The target is a bacterial 3-keto-disaccharide hydrolase domain-containing protein.

Target sequence: MRSRRALTMIASVLMTASATPAWAQDIRLFNGKDLSGWEYFLVDEAAEMEDVWSVEDGILVVQGEPRGYLYTKADFESFRLVVEWRWPETPGNSGVLMRITGEPMMLPNSVEAQLQSGNAGDMYGFQGFKIGGDEERLSEIPRLHGWGLAKIEGNENEPGEWNRYDITVDGDRITLIVNGKKVNEATDCDVRPGRIGLQSEGGVIHFRTVTLTPLEGR

Starting minibinder sequence: MYDVLDELAEKYPDNKELMDFVWLYMKKDKNGNDVLVVTKEELDKLSEEIRSDLIEILKKFNVPLEIID

Structure prediction before any mutation:
Amino acid sequence: MRSRRALTMIASVLMTASATPAWAQDIRLFNGKDLSGWEYFLVDEAAEMEDVWSVEDGILVVQGEPRGYLYTKADFESFRLVVEWRWPETPGNSGVLMRITGEPMMLPNSVEAQLQSGNAGDMYGFQGFKIGGDEERLSEIPRLHGWGLAKIEGNENEPGEWNRYDITVDGDRITLIVNGKKVNEATDCDVRPGRIGLQSEGGVIHFRTVTLTPLEGR
Amino acid sequence: MYDVLDELAEKYPDNKELMDFVWLYMKKDKNGNDVLVVTKEELDKLSEEIRSDLIEILKKFNVPLEIID
Repeated sequence: MRSRRALTMIASVLMTASATPAWAQDIRLFNGKDLSGWEYFLVDEAAEMEDVWSVEDGILVVQGEPRGYLYTKADFESFRLVVEWRWPETPGNSGVLMRITGEPMMLPNSVEAQLQSGNAGDMYGFQGFKIGGDEERLSEIPRLHGWGLAKIEGNENEPGEWNRYDITVDGDRITLIVNGKKVNEATDCDVRPGRIGLQSEGGVIHFRTVTLTPLEGR
Repeated sequence: MYDVLDELAEKYPDNKELMDFVWLYMKKDKNGNDVLVVTKEELDKLSEEIRSDLIEILKKFNVPLEIID
């Protein structure tokens, strides 16, 4: 046996029986019907969840205003995460937040896979969430109280089309794949369980898939 | 808006309320450019020192301040 093969960084995937059992591995964080399992934070305390997040024909619609984020009630530490998104109107800004901890606030202690149109693949650590990587792509950013790790390259589809992140969060390593191409990798990241979030930060964004597969033992 | 947030974070690193103020009131005009839109009452909730610094920083980055009734 020469490769971990399609199995690869996990010793047992290819030669083990079958696909990962659905009951054990695959969690549809967005269920296509409603927002059960999610909570929210909005900087405008007078606004309600339904002002920003709604579900329409299997699509999670995020208005982009007021600013804030939707986040899972459950915590996850190491996992694979598939997110499919598009900018149906004017391109804007959003983000996939992972390992969120602490009190809700704009840019909470977490790591972000950027969704801003044109910048998908950039990665940021907020509120002291440590990320490391290639020093030429890593910089401190004051408003984040943290770091940015610029993507190696972009691979977004044209505006209006669906895009796909395949994100692997494995201990202290985070890998971002955009539309089938690896575009970033962070190392020395903080390791602890935390919530998954989806930002409202400007412009209408659609999500159709938000599916998480825990990595065993993590 | 990020230039404004970065400069405020450097000058007032522990003032989360100020950062939230900017997140709340920074809007887009019809051309997609940033504009801070506040009532006088909202602006007056900031201390005089912070308000003065914010106005200076907005001007530095060419972000208009629009005071509404």

All structures and binding changes here are computed predictions, not laboratory measurements.

What is the predicted binding consequence of aspartate in place of the binder's Tyr2 and glutamine in place of Leu24? Tyr2, in helix 1, hydrogen-bonds to target Asn93 and Glu201 and rests against Arg143. Leu24, in helix 2, touches target Val43 and Asp44.

Result: Decline. The starting design remains the current lead. Asp2 forms a salt bridge with target Arg143, Gln24 keeps the leucine's partners, and binder Asp20 gains contacts with target Met105 and Met106. These gains may not repay the loss of the tyrosine's hydrogen bonds and of binder Met1's contact with target Arg67.

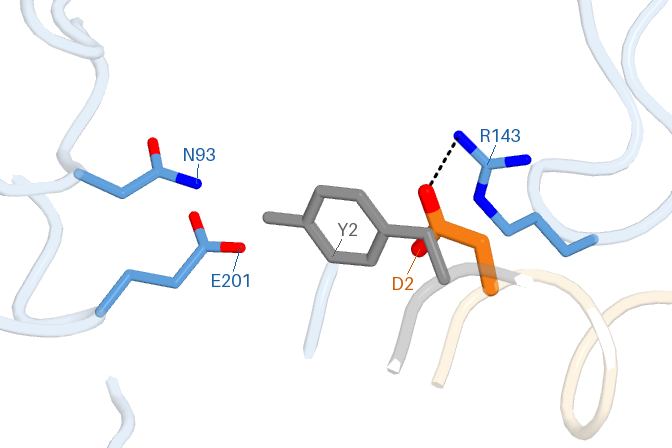
Aspartate (orange) in place of Tyr2 (gray), with target Asn93, Arg143 and Glu201 (blue). Here and below, any dashes link polar atoms that lie close in one sampled model; the discussion ignores those that don't recur across predictions.

Up, down or flat: where does predicted binding go with leucine in place of Pro13 and proline in place of Asp20? The loop residue Pro13 hydrogen-bonds through its backbone to target His145, while Asp20, in helix 2, only grazes target Met106.

Result: Down. Leu13 touches target His145 without the hydrogen bond, and helix 1 loses bonds to target Asn93 and the Arg143 backbone. Pro20 makes no lasting contact and, lacking an amide hydrogen, may strain its helix.

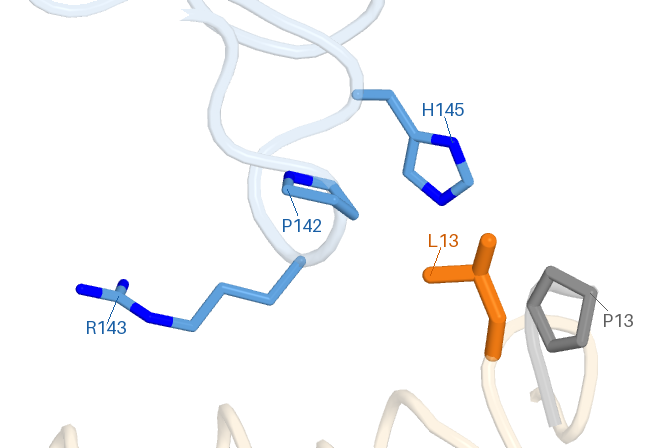
Leucine in place of Pro13, with target Pro142, Arg143 and His145.

Is a mutant with glutamine in place of Tyr2 and serine in place of Lys16 predicted to bind worse than the current lead? Tyr2 bonds to target Asn93 and Glu201; Lys16, in helix 2, lies against target Met105.

Result: Yes, far worse. No reliable bound arrangement emerges. Serine may be too short to cover target Met105, though either mutation could be responsible.

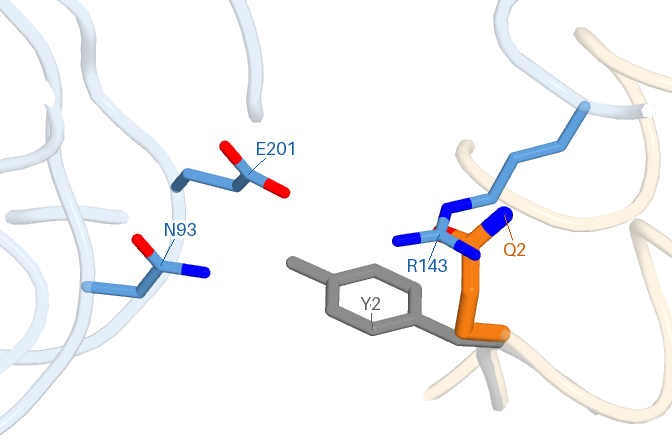
Glutamine in place of Tyr2, overlaid on the earlier pose, with target Asn93, Arg143 and Glu201.

Which is predicted to bind more tightly, the current lead or a mutant with serine in place of Ala9 and phenylalanine in place of Tyr25? Ala9, in helix 1, touches target Pro142; Tyr25, in helix 2, has no regular target partner.

Result: The current lead, by far. The mutant cannot be placed with confidence. A polar serine may suit the proline ring poorly, or losing the tyrosine hydroxyl may unsettle the binder itself.

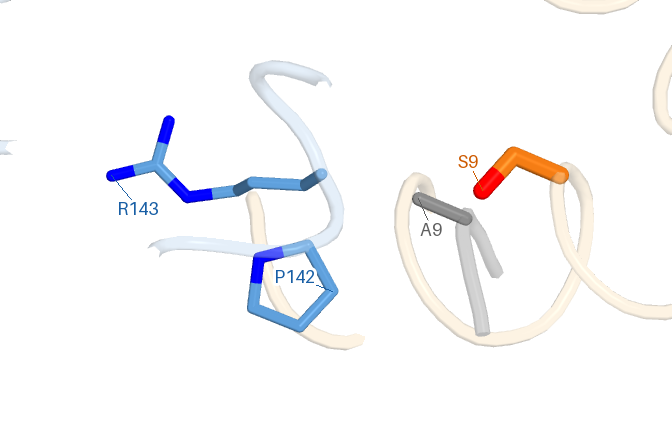
Serine in place of Ala9, with target Pro142 and Arg143.

Is predicted binding weaker or stronger with isoleucine in place of Glu10 and phenylalanine in place of Trp23? Glu10, in helix 1, touches target Pro142. Trp23, in helix 2, sits against target Arg67, Met106, Leu107 and Glu201, its backbone hydrogen-bonded to Arg67.

Result: Stronger, and this mutant becomes the current lead. Ile10 still meets target Pro142, Phe23 keeps every partner except Glu201, and binder Asp20 gains a hydrogen bond to the target's Met106 backbone. Nonpolar isoleucine may suit the proline better, or the smaller ring may seat more easily.

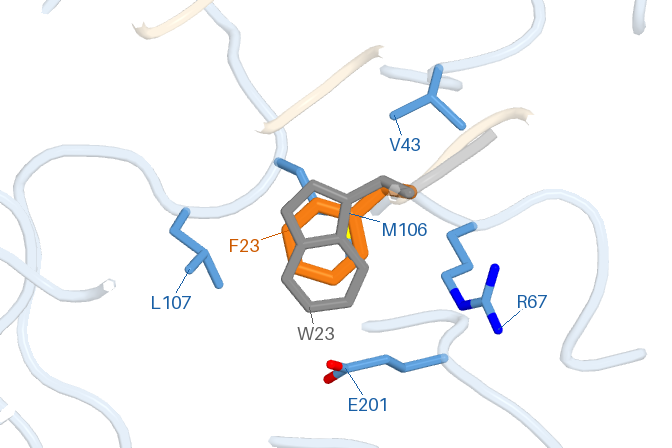
Phenylalanine in place of Trp23, with target Arg67, Met106, Leu107 and Glu201.

What verdict describes the predicted effect on binding of isoleucine in place of Ala9 and valine in place of Ile10? Both existing residues touch target Pro142.

Result: Decline, and a large one. Ile9 reaches target Pro142, Arg143 and His145, but Val10 loses contact, and hydrogen bonds to target Asn93 and Met106 disappear. Extra bulk at position 9 may push the binder out of alignment.

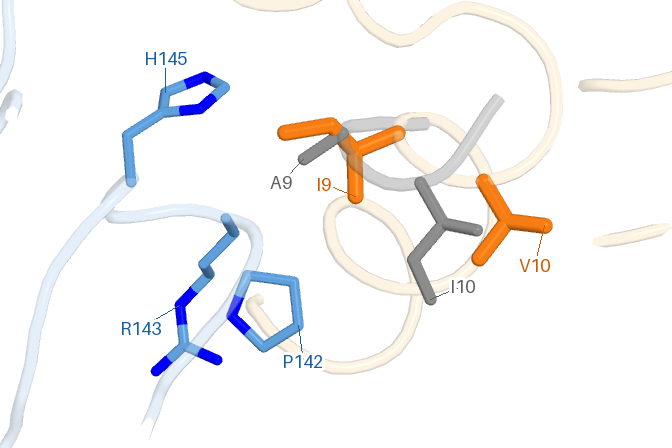
Isoleucine in place of Ala9 and valine in place of Ile10, with target Pro142, Arg143 and His145.

Does modelled binding go up, go down or stay flat with phenylalanine in place of Tyr2 and tryptophan in place of Phe23? Tyr2 bonds to target Asn93 and Glu201, and Phe23 nestles against target Arg67, Met106 and Leu107.

Result: Down. Without a hydroxyl, Phe2 loses both bonds and touches only target Arg143. Trp23 regains target Glu201, but binder Asp20 loses its bond to Met106. Either loss could explain the drop.

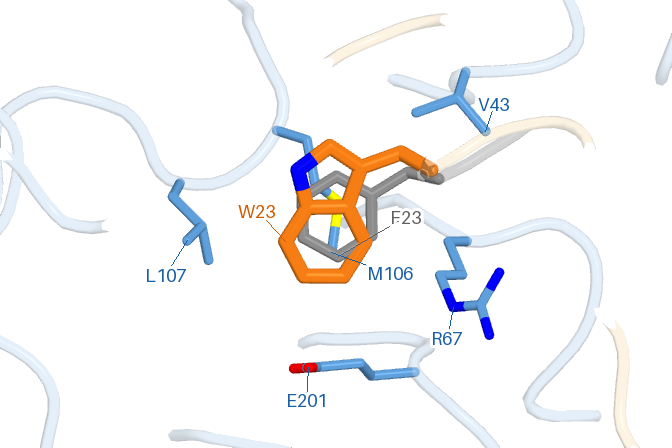
Tryptophan in place of Phe23, with target Arg67, Met106, Leu107 and Glu201.

Is binding expected to worsen with tryptophan in place of Ile10 and glutamate in place of Phe23? Ile10 rests on target Pro142, and Phe23 on target Arg67, Met106 and Leu107.

Result: Yes, greatly. The prediction finds no dependable pose. A charge beside the target's nonpolar Met106 and Leu107 is probably costly, and tryptophan may crowd Pro142.

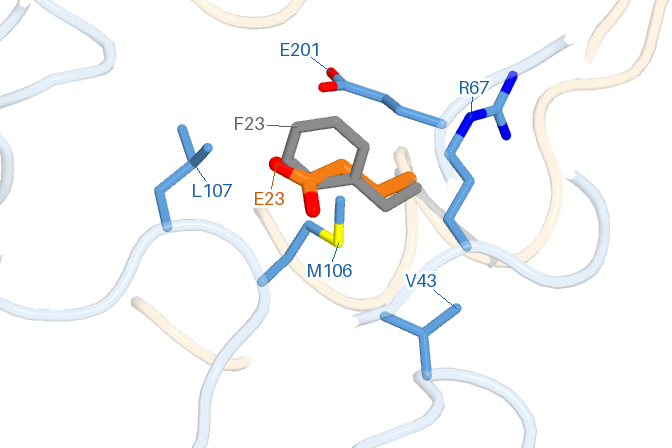
Glutamate in place of Phe23, overlaid on the earlier pose, with target Arg67, Met106 and Leu107.

Which has the tighter computed binding, the current lead or a mutant with tyrosine in place of Asp6 and leucine in place of Phe23? Asp6, in helix 1, touches target Pro142 and holds Arg143 by a salt bridge and a hydrogen bond to its backbone. Phe23 covers target Arg67, Met106 and Leu107.

Result: The current lead, by a wide margin. The mutant's placement is uncertain. Tyrosine cannot form the salt bridge and leucine lacks a flat ring, so both helices may lose their footing.

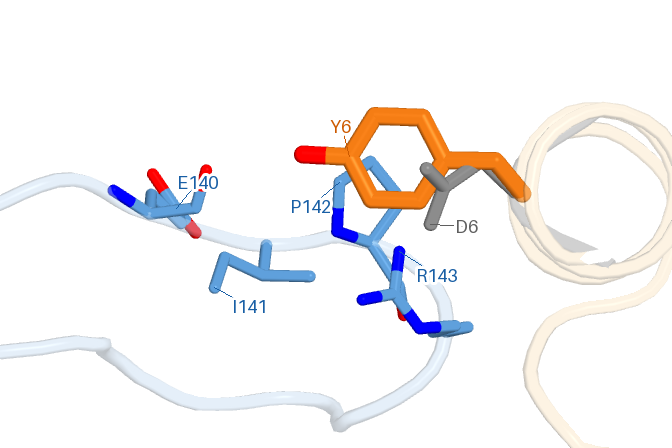
Tyrosine in place of Asp6, overlaid on the earlier pose, with target Pro142 and Arg143.

Weaker or stronger: what is predicted for glutamine in place of Pro13 and glutamate in place of Lys16? Pro13 bonds through its backbone to target His145, and Lys16 touches target Met105.

Result: Much weaker, with no trustworthy pose. Proline's rigidity may shape the loop, and lysine's long hydrocarbon stem may suit the methionine better than glutamate does.

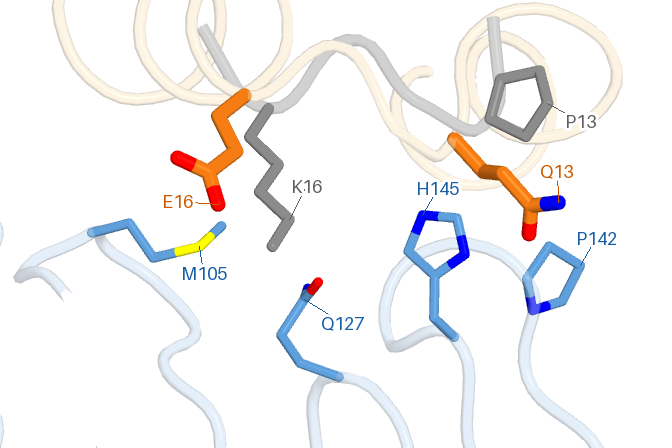
Glutamine in place of Pro13 and glutamate in place of Lys16, overlaid on the earlier pose, with target Met105 and His145.

What happens to the current lead's predicted binding with aspartate in place of Tyr2 and glutamine in place of Leu24? Tyr2 meets target Asn93, Glu201 and Arg143, while Leu24 meets target Val43 and Asp44.

Result: Improvement, and this mutant becomes the current lead. Asp2 trades the tyrosine's hydrogen bonds for a salt bridge with target Arg143, and Gln24 keeps the same neighbors. This very pair harms the starting design, so its value depends on Ile10, Phe23 or both. Here binder Met1 keeps its contact with target Arg67, which may help.

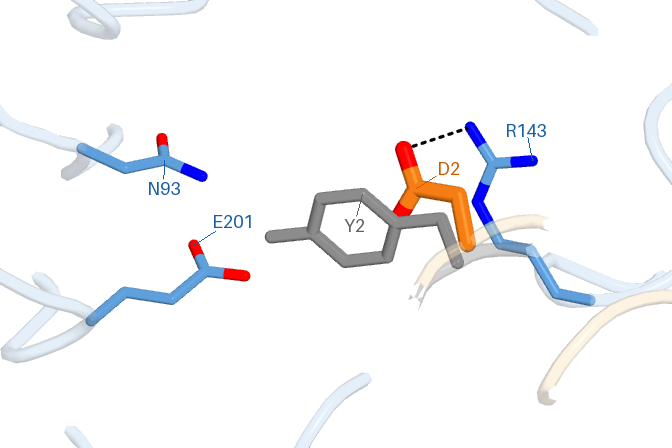
Aspartate in place of Tyr2, with target Asn93, Arg143 and Glu201.

Up, down or flat: how does predicted binding respond to tyrosine in place of Asp2 and tryptophan in place of Phe23? Asp2 pairs with target Arg143; Phe23 contacts target Arg67, Met106 and Leu107.

Result: Down, sharply. Tyr2 recovers its bonds to target Asn93 and Glu201, and Trp23 also reaches Glu201. However, the position 2 salt bridge goes, as does binder Asp20's contact with target Met105. The two larger rings may fit less well despite their added contacts.

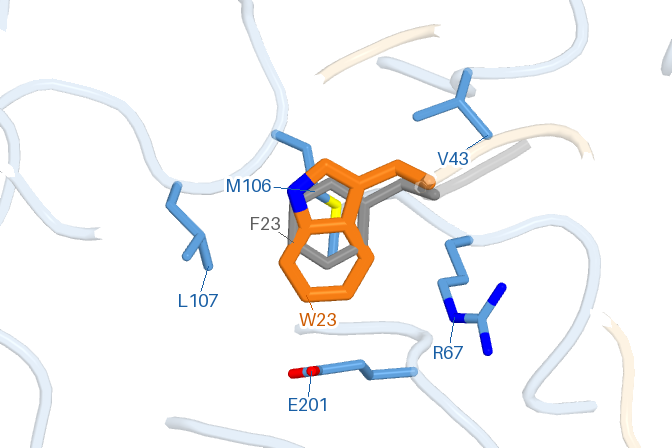
Tryptophan in place of Phe23, with target Arg67, Met106, Leu107 and Glu201.

Is modelled binding worse with leucine in place of Met1 and valine in place of Phe23? Both existing residues touch target Arg67, Met1 from the tip of the chain, and Phe23 also meets target Met106 and Leu107.

Result: Yes, much worse. No convincing complex is predicted. Valine is probably too small to replace the ring and is less comfortable in a helix, although Leu1 may contribute.

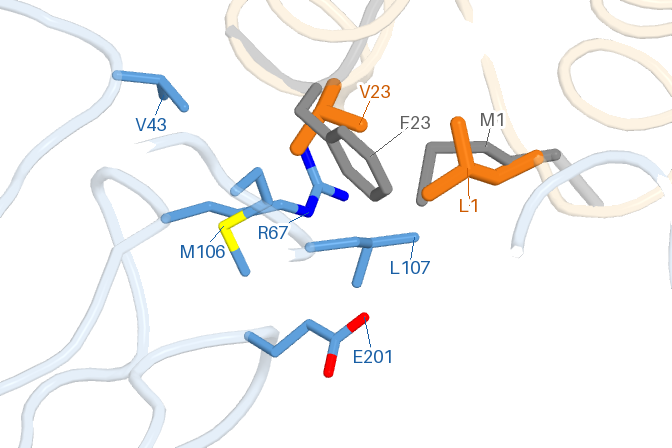
Leucine in place of Met1 and valine in place of Phe23, overlaid on the earlier pose, with target Arg67, Met106 and Leu107.

Which is expected to bind more tightly, the current lead or a mutant with leucine in place of Gln24 and glycine in place of Asn62? Gln24 touches target Val43 and Asp44; Asn62, in a loop, makes no consistent target contact.

Result: The current lead. The contacts are unchanged and do not explain the decline. Glutamine may suit the charged target Asp44 better, or glycine may loosen the binder's loop.

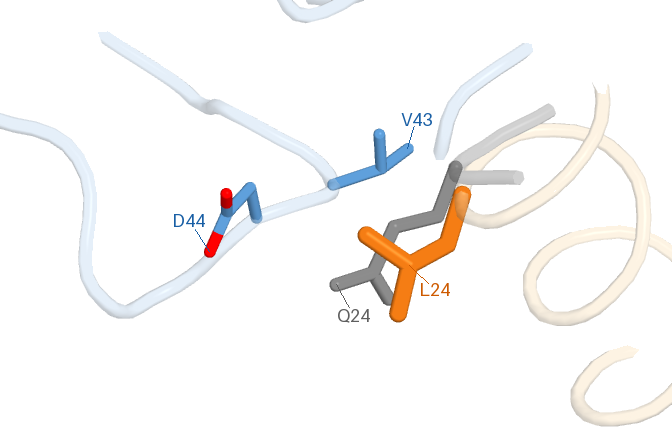
Leucine in place of Gln24, with target Val43 and Asp44.

Is computed binding weaker or stronger with lysine in place of Ile10 and tyrosine in place of Phe23? Ile10 lies against target Pro142, and Phe23 against target Arg67, Met106 and Leu107.

Result: Weaker. Both new residues keep those partners, leaving the cause unclear. Added charge or a hydroxyl may be unwelcome against largely nonpolar surfaces.

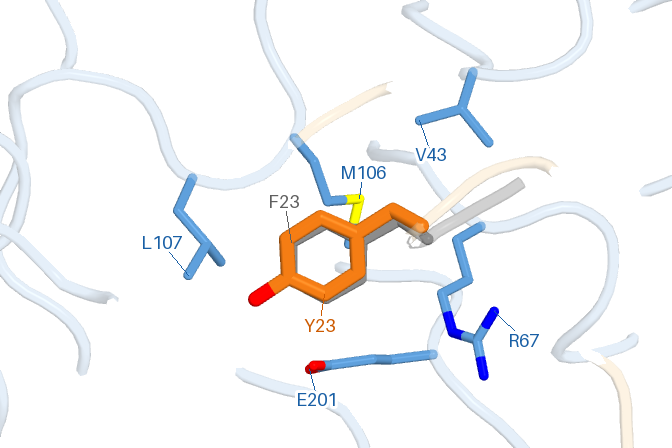
Tyrosine in place of Phe23, with target Arg67, Met106 and Leu107.

Which verdict sums up the predicted binding effect of glutamate in place of Ala9 and tyrosine in place of Lys16? Ala9 contacts target Pro142, and Lys16 contacts target Met105.

Result: Decline, a steep one. The mutant has no well-defined position on the target. Like the earlier replacements of Ala9, this suggests a preference for a small nonpolar residue, though Tyr16 could also be at fault.

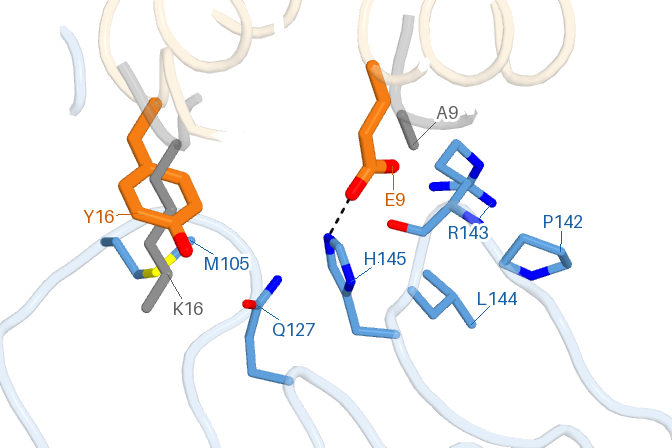
Glutamate in place of Ala9 and tyrosine in place of Lys16, with target Met105, Pro142 and Arg143.

Is predicted binding up, down or flat with threonine in place of Asp2 and glutamine in place of Met26? Asp2 forms a salt bridge with target Arg143; Met26, in strand 1, hydrogen-bonds through its backbone to target Arg67.

Result: Far down, and the pose is unreliable. Threonine cannot supply the negative charge. Glutamine could still make a backbone bond, so any harm at position 26 may involve the binder's own packing.

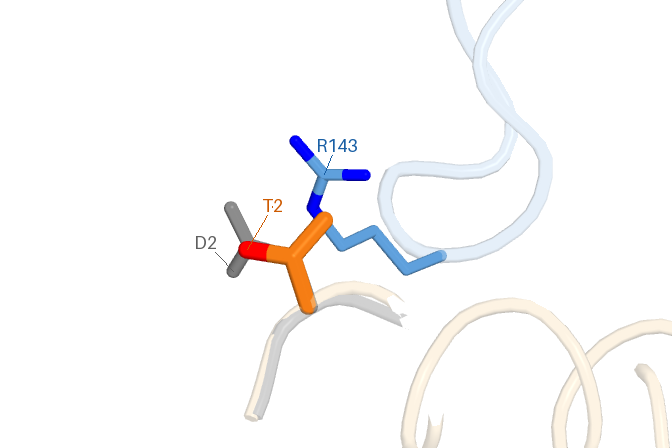
Threonine in place of Asp2, overlaid on the earlier pose, with target Arg143.

The best design overall carries aspartate in place of Tyr2, isoleucine in place of Glu10, phenylalanine in place of Trp23 and glutamine in place of Leu24. It has a confidently modelled interface and is predicted to bind far better than the start.

Final sequence: MDDVLDELAIKYPDNKELMDFVFQYMKKDKNGNDVLVVTKEELDKLSEEIRSDLIEILKKFNVPLEIID

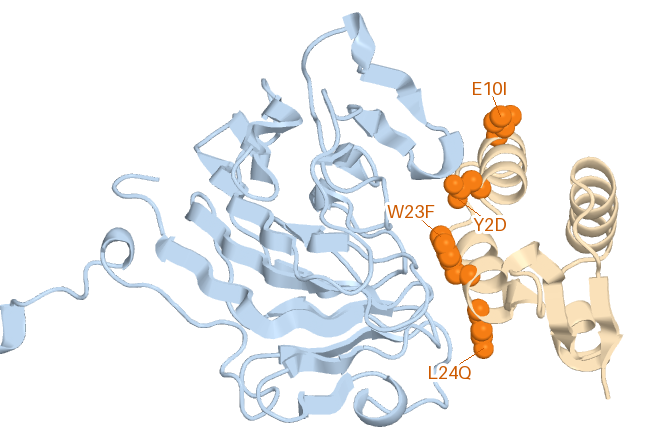
The final complex, with the target pale blue, the binder pale orange and the mutated side chains as orange spheres.

The predictions favor a binder that holds two patches of this target, although paired mutations make each single-position preference an inference. At target Pro142 and Arg143, they favor aspartates at binder positions 2 and 6 for the arginine, with a small Ala9 and a nonpolar Ile10 against the proline. Binder Leu5 and Met19 also lie against Arg143, while Pro13 offers its backbone to target His145.

At target Arg67, Met106 and Leu107, they favor phenylalanine's plain aromatic ring at binder position 23. The backbones of binder residues 23 and 26 bond to Arg67, while binder Lys16 covers target Met105, Asp20 bonds to the target's Met106 backbone, and polar Gln24 meets target Val43 and Asp44.

The predictions discourage bulk or polarity at binder position 9, replacing Asp6, Pro13 or Lys16, and larger, charged or nonaromatic residues at position 23. They also favor judging mutations in context: Asp2 with Gln24 hurts the starting design yet helps once Ile10 and Phe23 are present.